Interviewer: The target is a bacterial oxidized purine nucleoside triphosphate hydrolase: MNIKEYELRLVEPPRQVTITLLLRDHEILLAMKKRGFGSGKWNGVGGKAGQNETVLEAAVRETQEEICVVPKDLQHVGLITFYHPYSHDGQGFNQQVSVYLSRDWQGEPQETEEMRPQWFDLDAIPYHVMWWDDEIWLPLVLSGKKVLAAFMFDENEKIIDQIVEPVVDLN

The starting binder is an antibody Fv: VH: QVQLVQSGAEVKKPGASVKVSCKASGYTSTLYFINWVRQAPGQGLEWMGDIIIFLGTAQYDKKFQGRVTMTRDTSISTAYMELSRLRSDDTAVYYCAREPILDDGPTGMDVWGQGTTVTVSS VL: DIQMTQSPSFLSASVGDRVTITCRASQGVYSKLAWYQQKPEKAPKRLIYAASNLDSGVPSRFSGSGSGTEFTLTISSLQPEDFATYYCQQYKGSTYTFGQGTKLEIK

Modelled complex:
Amino acid sequence: MNIKEYELRLVEPPRQVTITLLLRDHEILLAMKKRGFGSGKWNGVGGKAGQNETVLEAAVRETQEEICVVPKDLQHVGLITFYHPYSHDGQGFNQQVSVYLSRDWQGEPQETEEMRPQWFDLDAIPYHVMWWDDEIWLPLVLSGKKVLAAFMFDENEKIIDQIVEPVVDLN
Amino acid sequence: QVQLVQSGAEVKKPGASVKVSCKASGYTSTLYFINWVRQAPGQGLEWMGDIIIFLGTAQYDKKFQGRVTMTRDTSISTAYMELSRLRSDDTAVYYCAREPILDDGPTGMDVWGQGTTVTVSS
Amino acid sequence: DIQMTQSPSFLSASVGDRVTITCRASQGVYSKLAWYQQKPEKAPKRLIYAASNLDSGVPSRFSGSGSGTEFTLTISSLQPEDFATYYCQQYKGSTYTFGQGTKLEIK
């Protein structure tokens, strides 16, 4: 079964998740999650969209909560879907991540109880301590492209299919 | 259609405070900043600060820090700017202006209120 | 703070003329620049955002260009309703700044 076949079987939309990446000059802001799932890895700031909020509202709220800044501009640059069809005893668990860039914000990034932010040179992004998919799509986004992607995993969390497509717009 | 309607003109004495309101209509999202901009008679535009309506956090230009407070009440779609310890050189028209947060490129202040004249005289 | 310098501060022109107003930023602002028109006793009205994008309802005789530190507002053929004061404004920084304005009067 490939991604296209699985998509035809879906009855529920994937869980909506956000990632926001702050850029300045030649640097990108990543944050280390201090506890829970994904701790020990650098990532953009973000999280699950709550009930009764839009995905864009979630991106703004999560950025303020996690690093104390409010993005003034946001550019939707990636839509990345993670399919886990064999999770939850075969019921599946799927997430769709909206990736935003921000080059302008209210406030200054600060460490919180949840996240420790750090600026990295764009030539020295620590892919080896990030999620494995980041080195597939993030370079495309940083080159100025928008990315539409999907990754499908087996029961052991190994990739069994992927689609990665640079696009002009995500709509 | 989005509109910003401000409170009426104020006459104040030096040392007093003024609080100007800015009510938004025709827009249901709270995902925007209200910027406050003033214009002294015969002068150009001067940015004072902004507030994000969704979260209520504000920032101020250093010139006004310590004298200005920006707040909002989302239940009535209204932003406020309060300027304290007024001087005669605070005489100006005070504008509010909306800056939406969008996911498709940057914007600026797209909708302006009609302005509120504040006169500070002894 | 990013300083914005407009040139000229005052301009006298005739209906039908082509007019150019320039705006220089003290440091780069990418394309985060807007142009406003203000008539006497009225609020400013945005004409252009992101350096070159016309707002809805703005006549096509208005155009904006530039990026980084140098920006231009052009009116290709002046109309009677175009006589006003024009401001540029950067929105790249956390604190916004306006140019000092250009008053455009009828010759």

Where do they meet?

Designer: At a target helix bearing Leu56, Glu57, Val60, Arg61 and Gln64, and at loops bearing Val70, Lys72, Asp73, Asp104 and Gln106. All structures and binding effects here are model predictions, not experimental findings. Binder residues are marked heavy or light, the others are the target's, and numbering is sequential along each chain.

Interviewer: Heavy Phe33, in CDR-H1, rests against Val70, Lys72 and Gln106. What does heavy F33N do to binding?

Designer: Predicted binding becomes much weaker. The mutant has no reliable pose, so I can only infer that a small polar amide cannot replace the ring's broad surface.

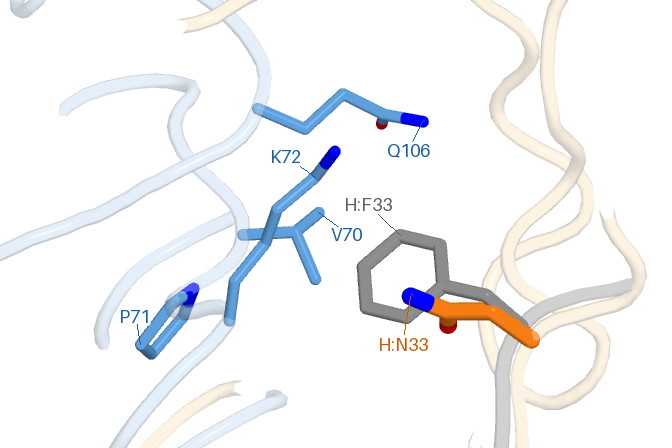
Heavy F33N laid onto the earlier pose, with the old side chain gray, the new one orange, and target Val70, Pro71, Lys72 and Gln106 blue. Each close-up shows one of several predicted models, with close polar atoms joined by dashes; only those that persist from model to model count as bonds in the text.

Interviewer: Nearby, heavy Leu31 touches Leu56, Glu57 and Val60. Is heavy L31V likely to gain or lose affinity?

Designer: It is predicted to lose a great deal. Valine keeps Leu56 and Glu57 but misses Val60, probably because it is shorter. Heavy Leu55 also leaves Val70.

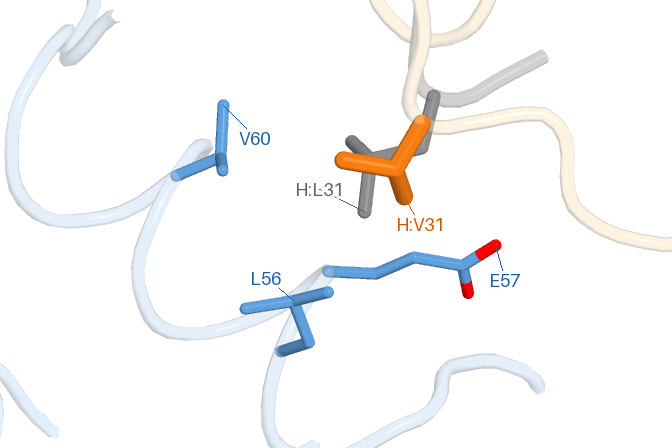
Heavy L31V beside target Leu56, Glu57 and Val60.

Interviewer: Heavy Phe54 lies on Glu57, Val60 and Arg61, while light Tyr96 packs against Lys72 and hydrogen-bonds to it. Should heavy F54W with light Y96R bind worse than the current lead?

Designer: Yes, far worse by prediction, with no dependable pose. Tryptophan may be too bulky, or arginine may repel Lys72, but the pair leaves the cause open.

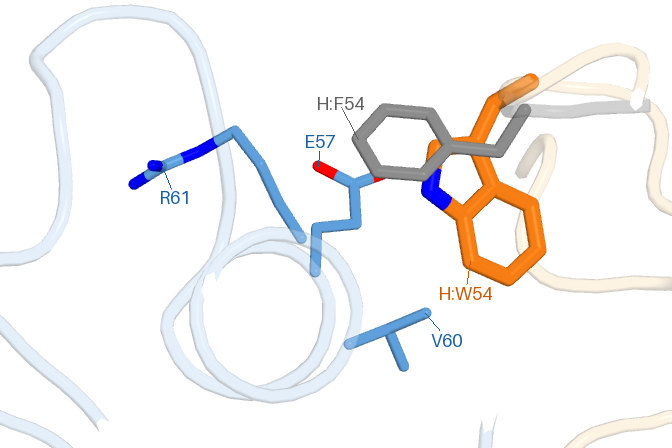
Heavy F54W beside target Glu57, Val60 and Arg61.

Interviewer: Light Gly93, in CDR-L3, just grazes Lys72 and Asp104. What is the impact of light G93A?

Designer: Computed binding strength drops sharply. Alanine makes no lasting contact, and heavy Leu55 loses Val70. That hardly explains such a drop; the loop may need a backbone shape that glycine allows.

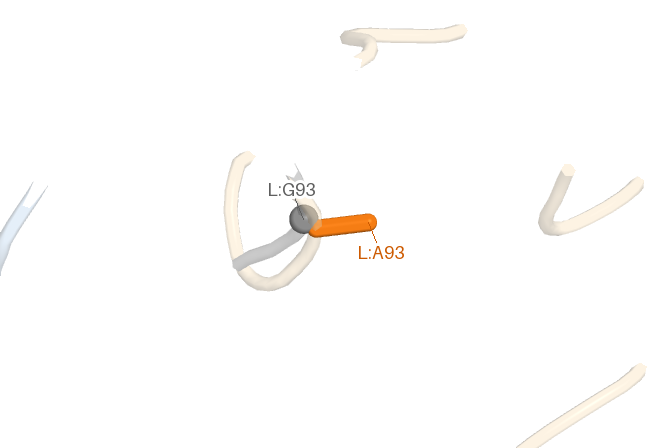
Light G93A, with the old binder laid onto the new pose and no target residue near enough to draw.

Interviewer: Back to heavy Phe54, on the helix. What consequence does heavy F54Y have?

Designer: Predicted binding becomes stronger, and this mutant replaces the start as the current lead. The CDR-H2 ring stays on Glu57, and its new hydroxyl hydrogen-bonds to Glu53. That bond apparently outweighs the ring's lost packing with Val60 and Arg61, and heavy Leu55's with Val70.

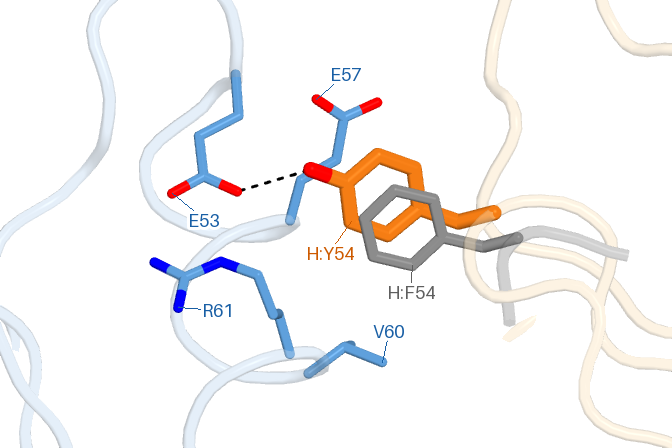
Heavy F54Y with target Glu53, Glu57, Val60 and Arg61.

Interviewer: Heavy L31Y puts a ring where leucine meets Leu56, Glu57 and Val60. Is that a gain or a loss?

Designer: A large predicted loss of affinity. No trustworthy pose emerges, though tyrosine is plausibly too big for that spot against the helix.

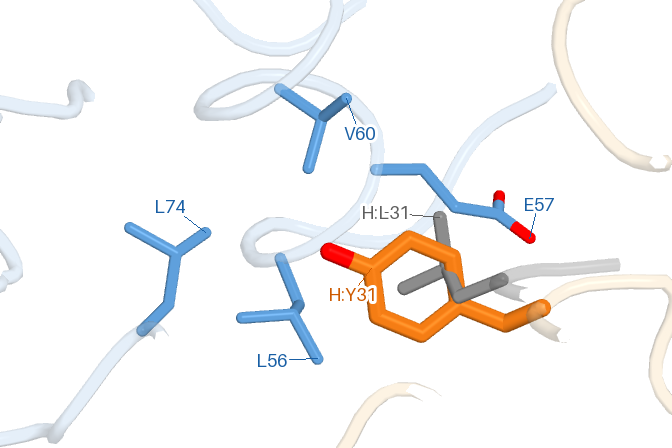
Heavy L31Y with target Leu56, Glu57, Val60 and Leu74.

Interviewer: Heavy Gly105, in CDR-H3, brushes Asp73. Should heavy G105D bind worse than the current lead?

Designer: Yes, it is expected to bind far worse. The aspartate finds no stable partner. It may repel the similarly charged Asp73, or restrict a loop that relies on glycine's flexibility.

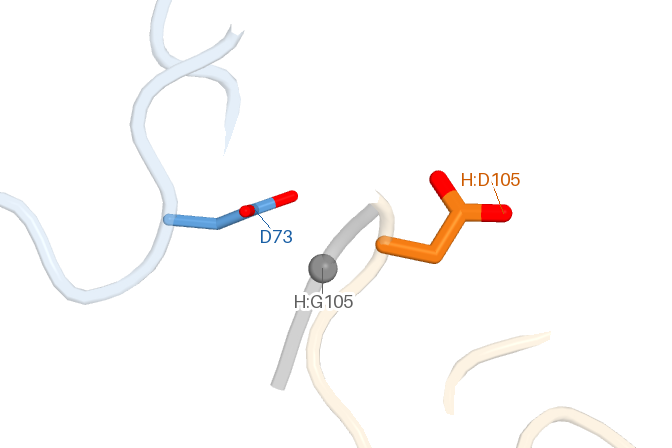
Heavy G105D near target Asp73.

Interviewer: Heavy Pro100 scarcely reaches Lys72, and light Tyr30 hydrogen-bonds to Asp25. How does heavy P100A with light Y30F affect binding strength?

Designer: It decreases greatly in the prediction, and neither new residue holds a target contact. Phenylalanine lacks the hydroxyl that bonds to Asp25, while losing proline may loosen CDR-H3. Either substitution could be responsible.

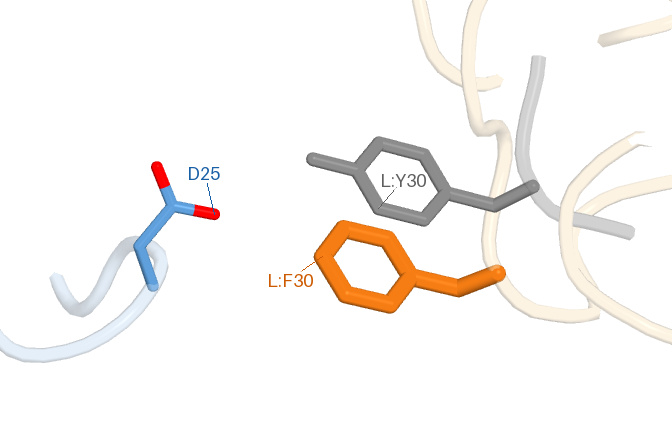
Light Y30F near target Asp25.

Interviewer: Heavy L31I keeps the size of the leucine lying on Leu56, Glu57 and Val60. What happens to binding?

Designer: Modelled binding becomes weaker. Isoleucine retains Leu56 and Glu57 but, like valine, misses Val60, and light Tyr96 stops packing against Lys72. Both side chains branch next to the backbone, so leucine's shape seems to matter as well as its size.

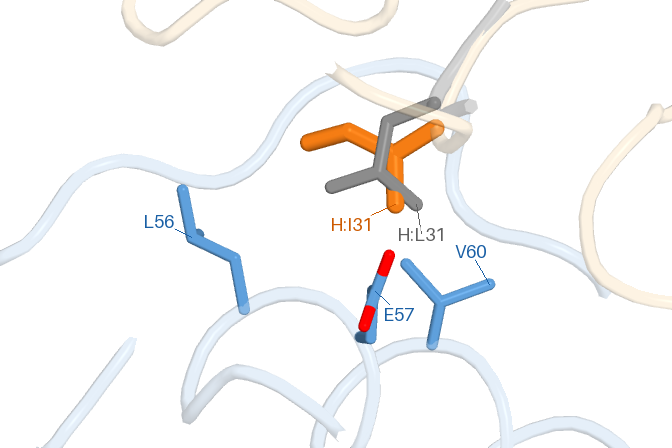
Heavy L31I beside target Leu56, Glu57 and Val60.

Interviewer: Heavy Ile52 touches Val70, and light Lys32 lies against Asp104, forming a salt bridge. Would heavy I52L with light K32Y gain or lose affinity?

Designer: It is predicted to gain, and both substitutions enter the current lead. Leucine keeps Val70, while tyrosine packs against Asp104 and hydrogen-bonds to Asp73. Packing also appears between heavy Phe33 and Gln106, heavy Thr57 and Gln64, and heavy Ile101 and Val60. The whole interface may sit more snugly, but this mutant cannot separate the two contributions.

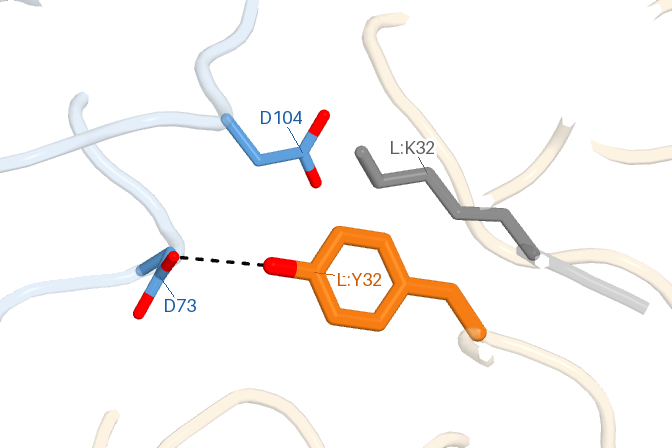
Light K32Y with target Asp73 and Asp104.

Interviewer: With heavy Ile101 now on Val60, should heavy I101L bind worse?

Designer: No, predicted binding is about the same, so the current lead keeps isoleucine. Leucine also reaches Val60, although heavy Leu52 loses Val70. Either aliphatic shape seems adequate here.

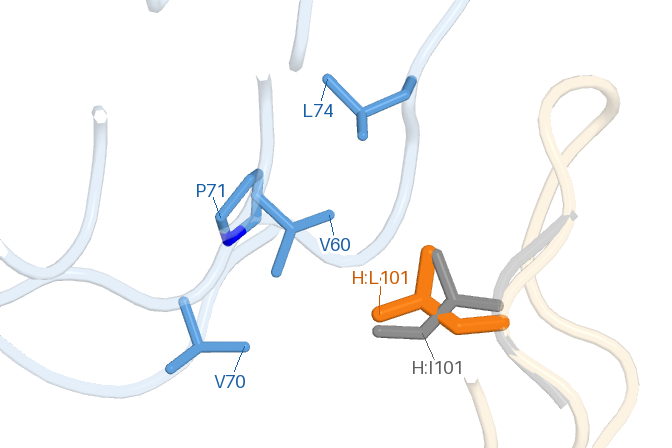
Heavy I101L among target Val60, Val70, Pro71 and Leu74.

Interviewer: Heavy Leu102 makes only glancing contact with Leu56, Lys72 and Leu74. What is the impact of heavy L102T?

Designer: Predicted binding strength increases, making this the current lead. Threonine's backbone hydrogen-bonds to the backbones of Lys72 and Leu74. Asp73 gains packing from heavy Ile101 and a bond from heavy Gly105's backbone, while heavy Pro106 trades Asp73 for Lys72. Heavy Leu52 loses Val70, and light Tyr32 its bond to Asp73. I infer that the smaller, beta-branched residue lets CDR-H3 settle along the target loop.

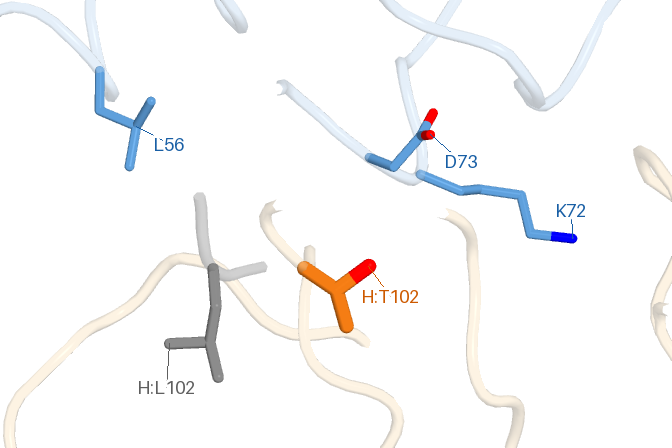
Heavy L102T with target Leu56, Lys72 and Asp73.

Interviewer: Heavy Ile101 now touches Val60, Lys72 and Asp73, and light Tyr32 rests on Asp104. What follows from heavy I101Y with light Y32R?

Designer: Computed binding becomes weaker. The new tyrosine touches Leu56, Val60, Pro71, Lys72 and Leu74 and bonds to Pro71's backbone, while arginine forms salt bridges with Asp73 and Asp104. But heavy Leu31 loses Val60, heavy Phe33 loses Val70, and heavy Thr102 loses its Lys72 bond. One or both substitutions may displace contacts worth more than those added.

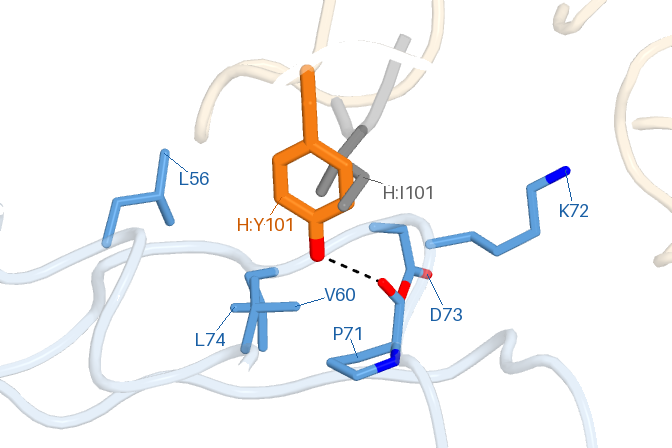
Heavy I101Y among target Leu56, Val60 and Pro71 through Leu74.

Interviewer: Light Y32K alone returns that ring on Asp104 to lysine. Is affinity likely to rise or fall?

Designer: It is expected to fall. Lysine forms a salt bridge with Asp104, but despite some gains elsewhere, heavy Phe33 loses Gln106, heavy Ile101 loses Val60, and heavy Gly105 loses Asp73. This isolates a benefit of tyrosine, which seems to support the wider interface better than a complementary charge does.

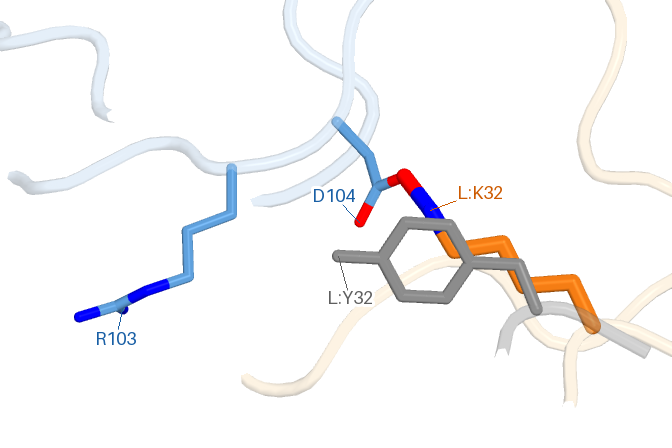
Light Y32K beside target Arg103 and Asp104.

Interviewer: Heavy Tyr54 bonds to Glu53 and lies on Glu57, while heavy Asp103 only skims Leu74 and Gln75. Should heavy Y54R with heavy D103Y bind worse than the current lead?

Designer: Yes, far worse in the prediction. Arginine makes a salt bridge with Glu57 and bonds to Asn52's backbone, and the new tyrosine meets target Leu56, His76 and Tyr100. However, the Glu53 bond goes, heavy Thr102 loses Lys72, and heavy Ile101 and heavy Gly105 lose Asp73. Either substitution might unseat CDR-H3.

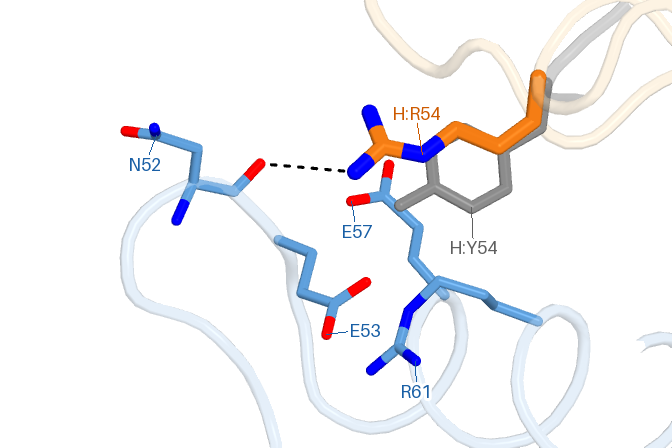
Heavy Y54R with target Asn52, Glu53, Glu57 and Arg61.

Interviewer: Light Tyr30, in CDR-L1, still hydrogen-bonds to Asp25. How does light Y30W affect binding strength?

Designer: Modelled strength decreases. Tryptophan lies against Arg103 and Asp104 instead of bonding to Asp25. Some contacts return, including light Tyr32's bond to Asp73, but heavy Thr102 loses its backbone bonds. The larger ring may shift how the binder sits.

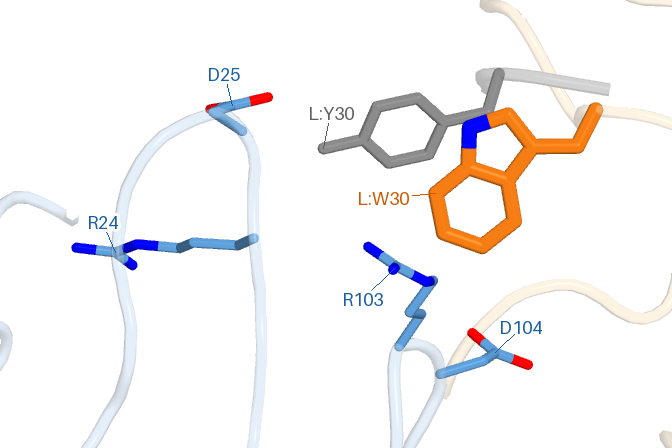
Light Y30W among target Arg24, Asp25, Arg103 and Asp104.

Interviewer: Heavy Phe33 covers Val70, Lys72 and Gln106. What consequence does heavy F33R have?

Designer: Predicted binding becomes much weaker. Arginine keeps Lys72 and Gln106, even hydrogen-bonding to the latter, but misses Val70. Among other shifts, heavy Ile101 leaves Val60 and Asp73. Together with the asparagine mutant, this suggests that the position needs a hydrophobic face.

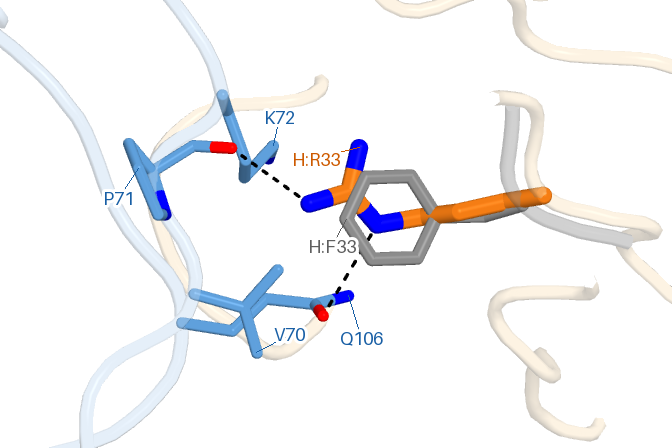
Heavy F33R with target Val70, Pro71, Lys72 and Gln106.

Interviewer: Which design ranks best overall?

Designer: The one carrying heavy I52L, F54Y and L102T with light K32Y. It has a confidently modelled interface and is predicted to bind far better than the start: VH: QVQLVQSGAEVKKPGASVKVSCKASGYTSTLYFINWVRQAPGQGLEWMGDILIYLGTAQYDKKFQGRVTMTRDTSISTAYMELSRLRSDDTAVYYCAREPITDDGPTGMDVWGQGTTVTVSS VL: DIQMTQSPSFLSASVGDRVTITCRASQGVYSYLAWYQQKPEKAPKRLIYAASNLDSGVPSRFSGSGSGTEFTLTISSLQPEDFATYYCQQYKGSTYTFGQGTKLEIK

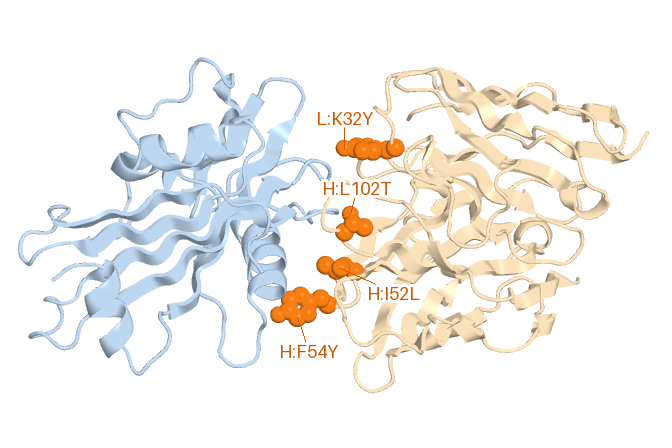
The final complex, with the target pale blue, the binder pale orange, and side chains that differ from the start as orange spheres.

Interviewer: So what does this target want from a binder?

Designer: The predictions favor well-fitted hydrophobic side chains: leucine at heavy 31 against Leu56 and Val60, phenylalanine at heavy 33 across Val70 and Lys72, and isoleucine or leucine at heavy 101 on Val60. Beside the acidic residues they favor tyrosine, with heavy 54 bonding to Glu53, light 30 bonding to Asp25, and light 32 lying on Asp104. They also favor threonine at heavy 102, where CDR-H3 pairs with the backbone of Lys72 and Leu74, while light Tyr96 holds Lys72 too.

They disfavor replacing the glycines at heavy 105 and light 93, beta-branching or a ring at heavy 31, polar residues at heavy 33, tryptophan at light 30, and lysine at light 32. Extra salt bridges or packing are not expected to pay when they disturb the fit of CDR-H3 along the target loop.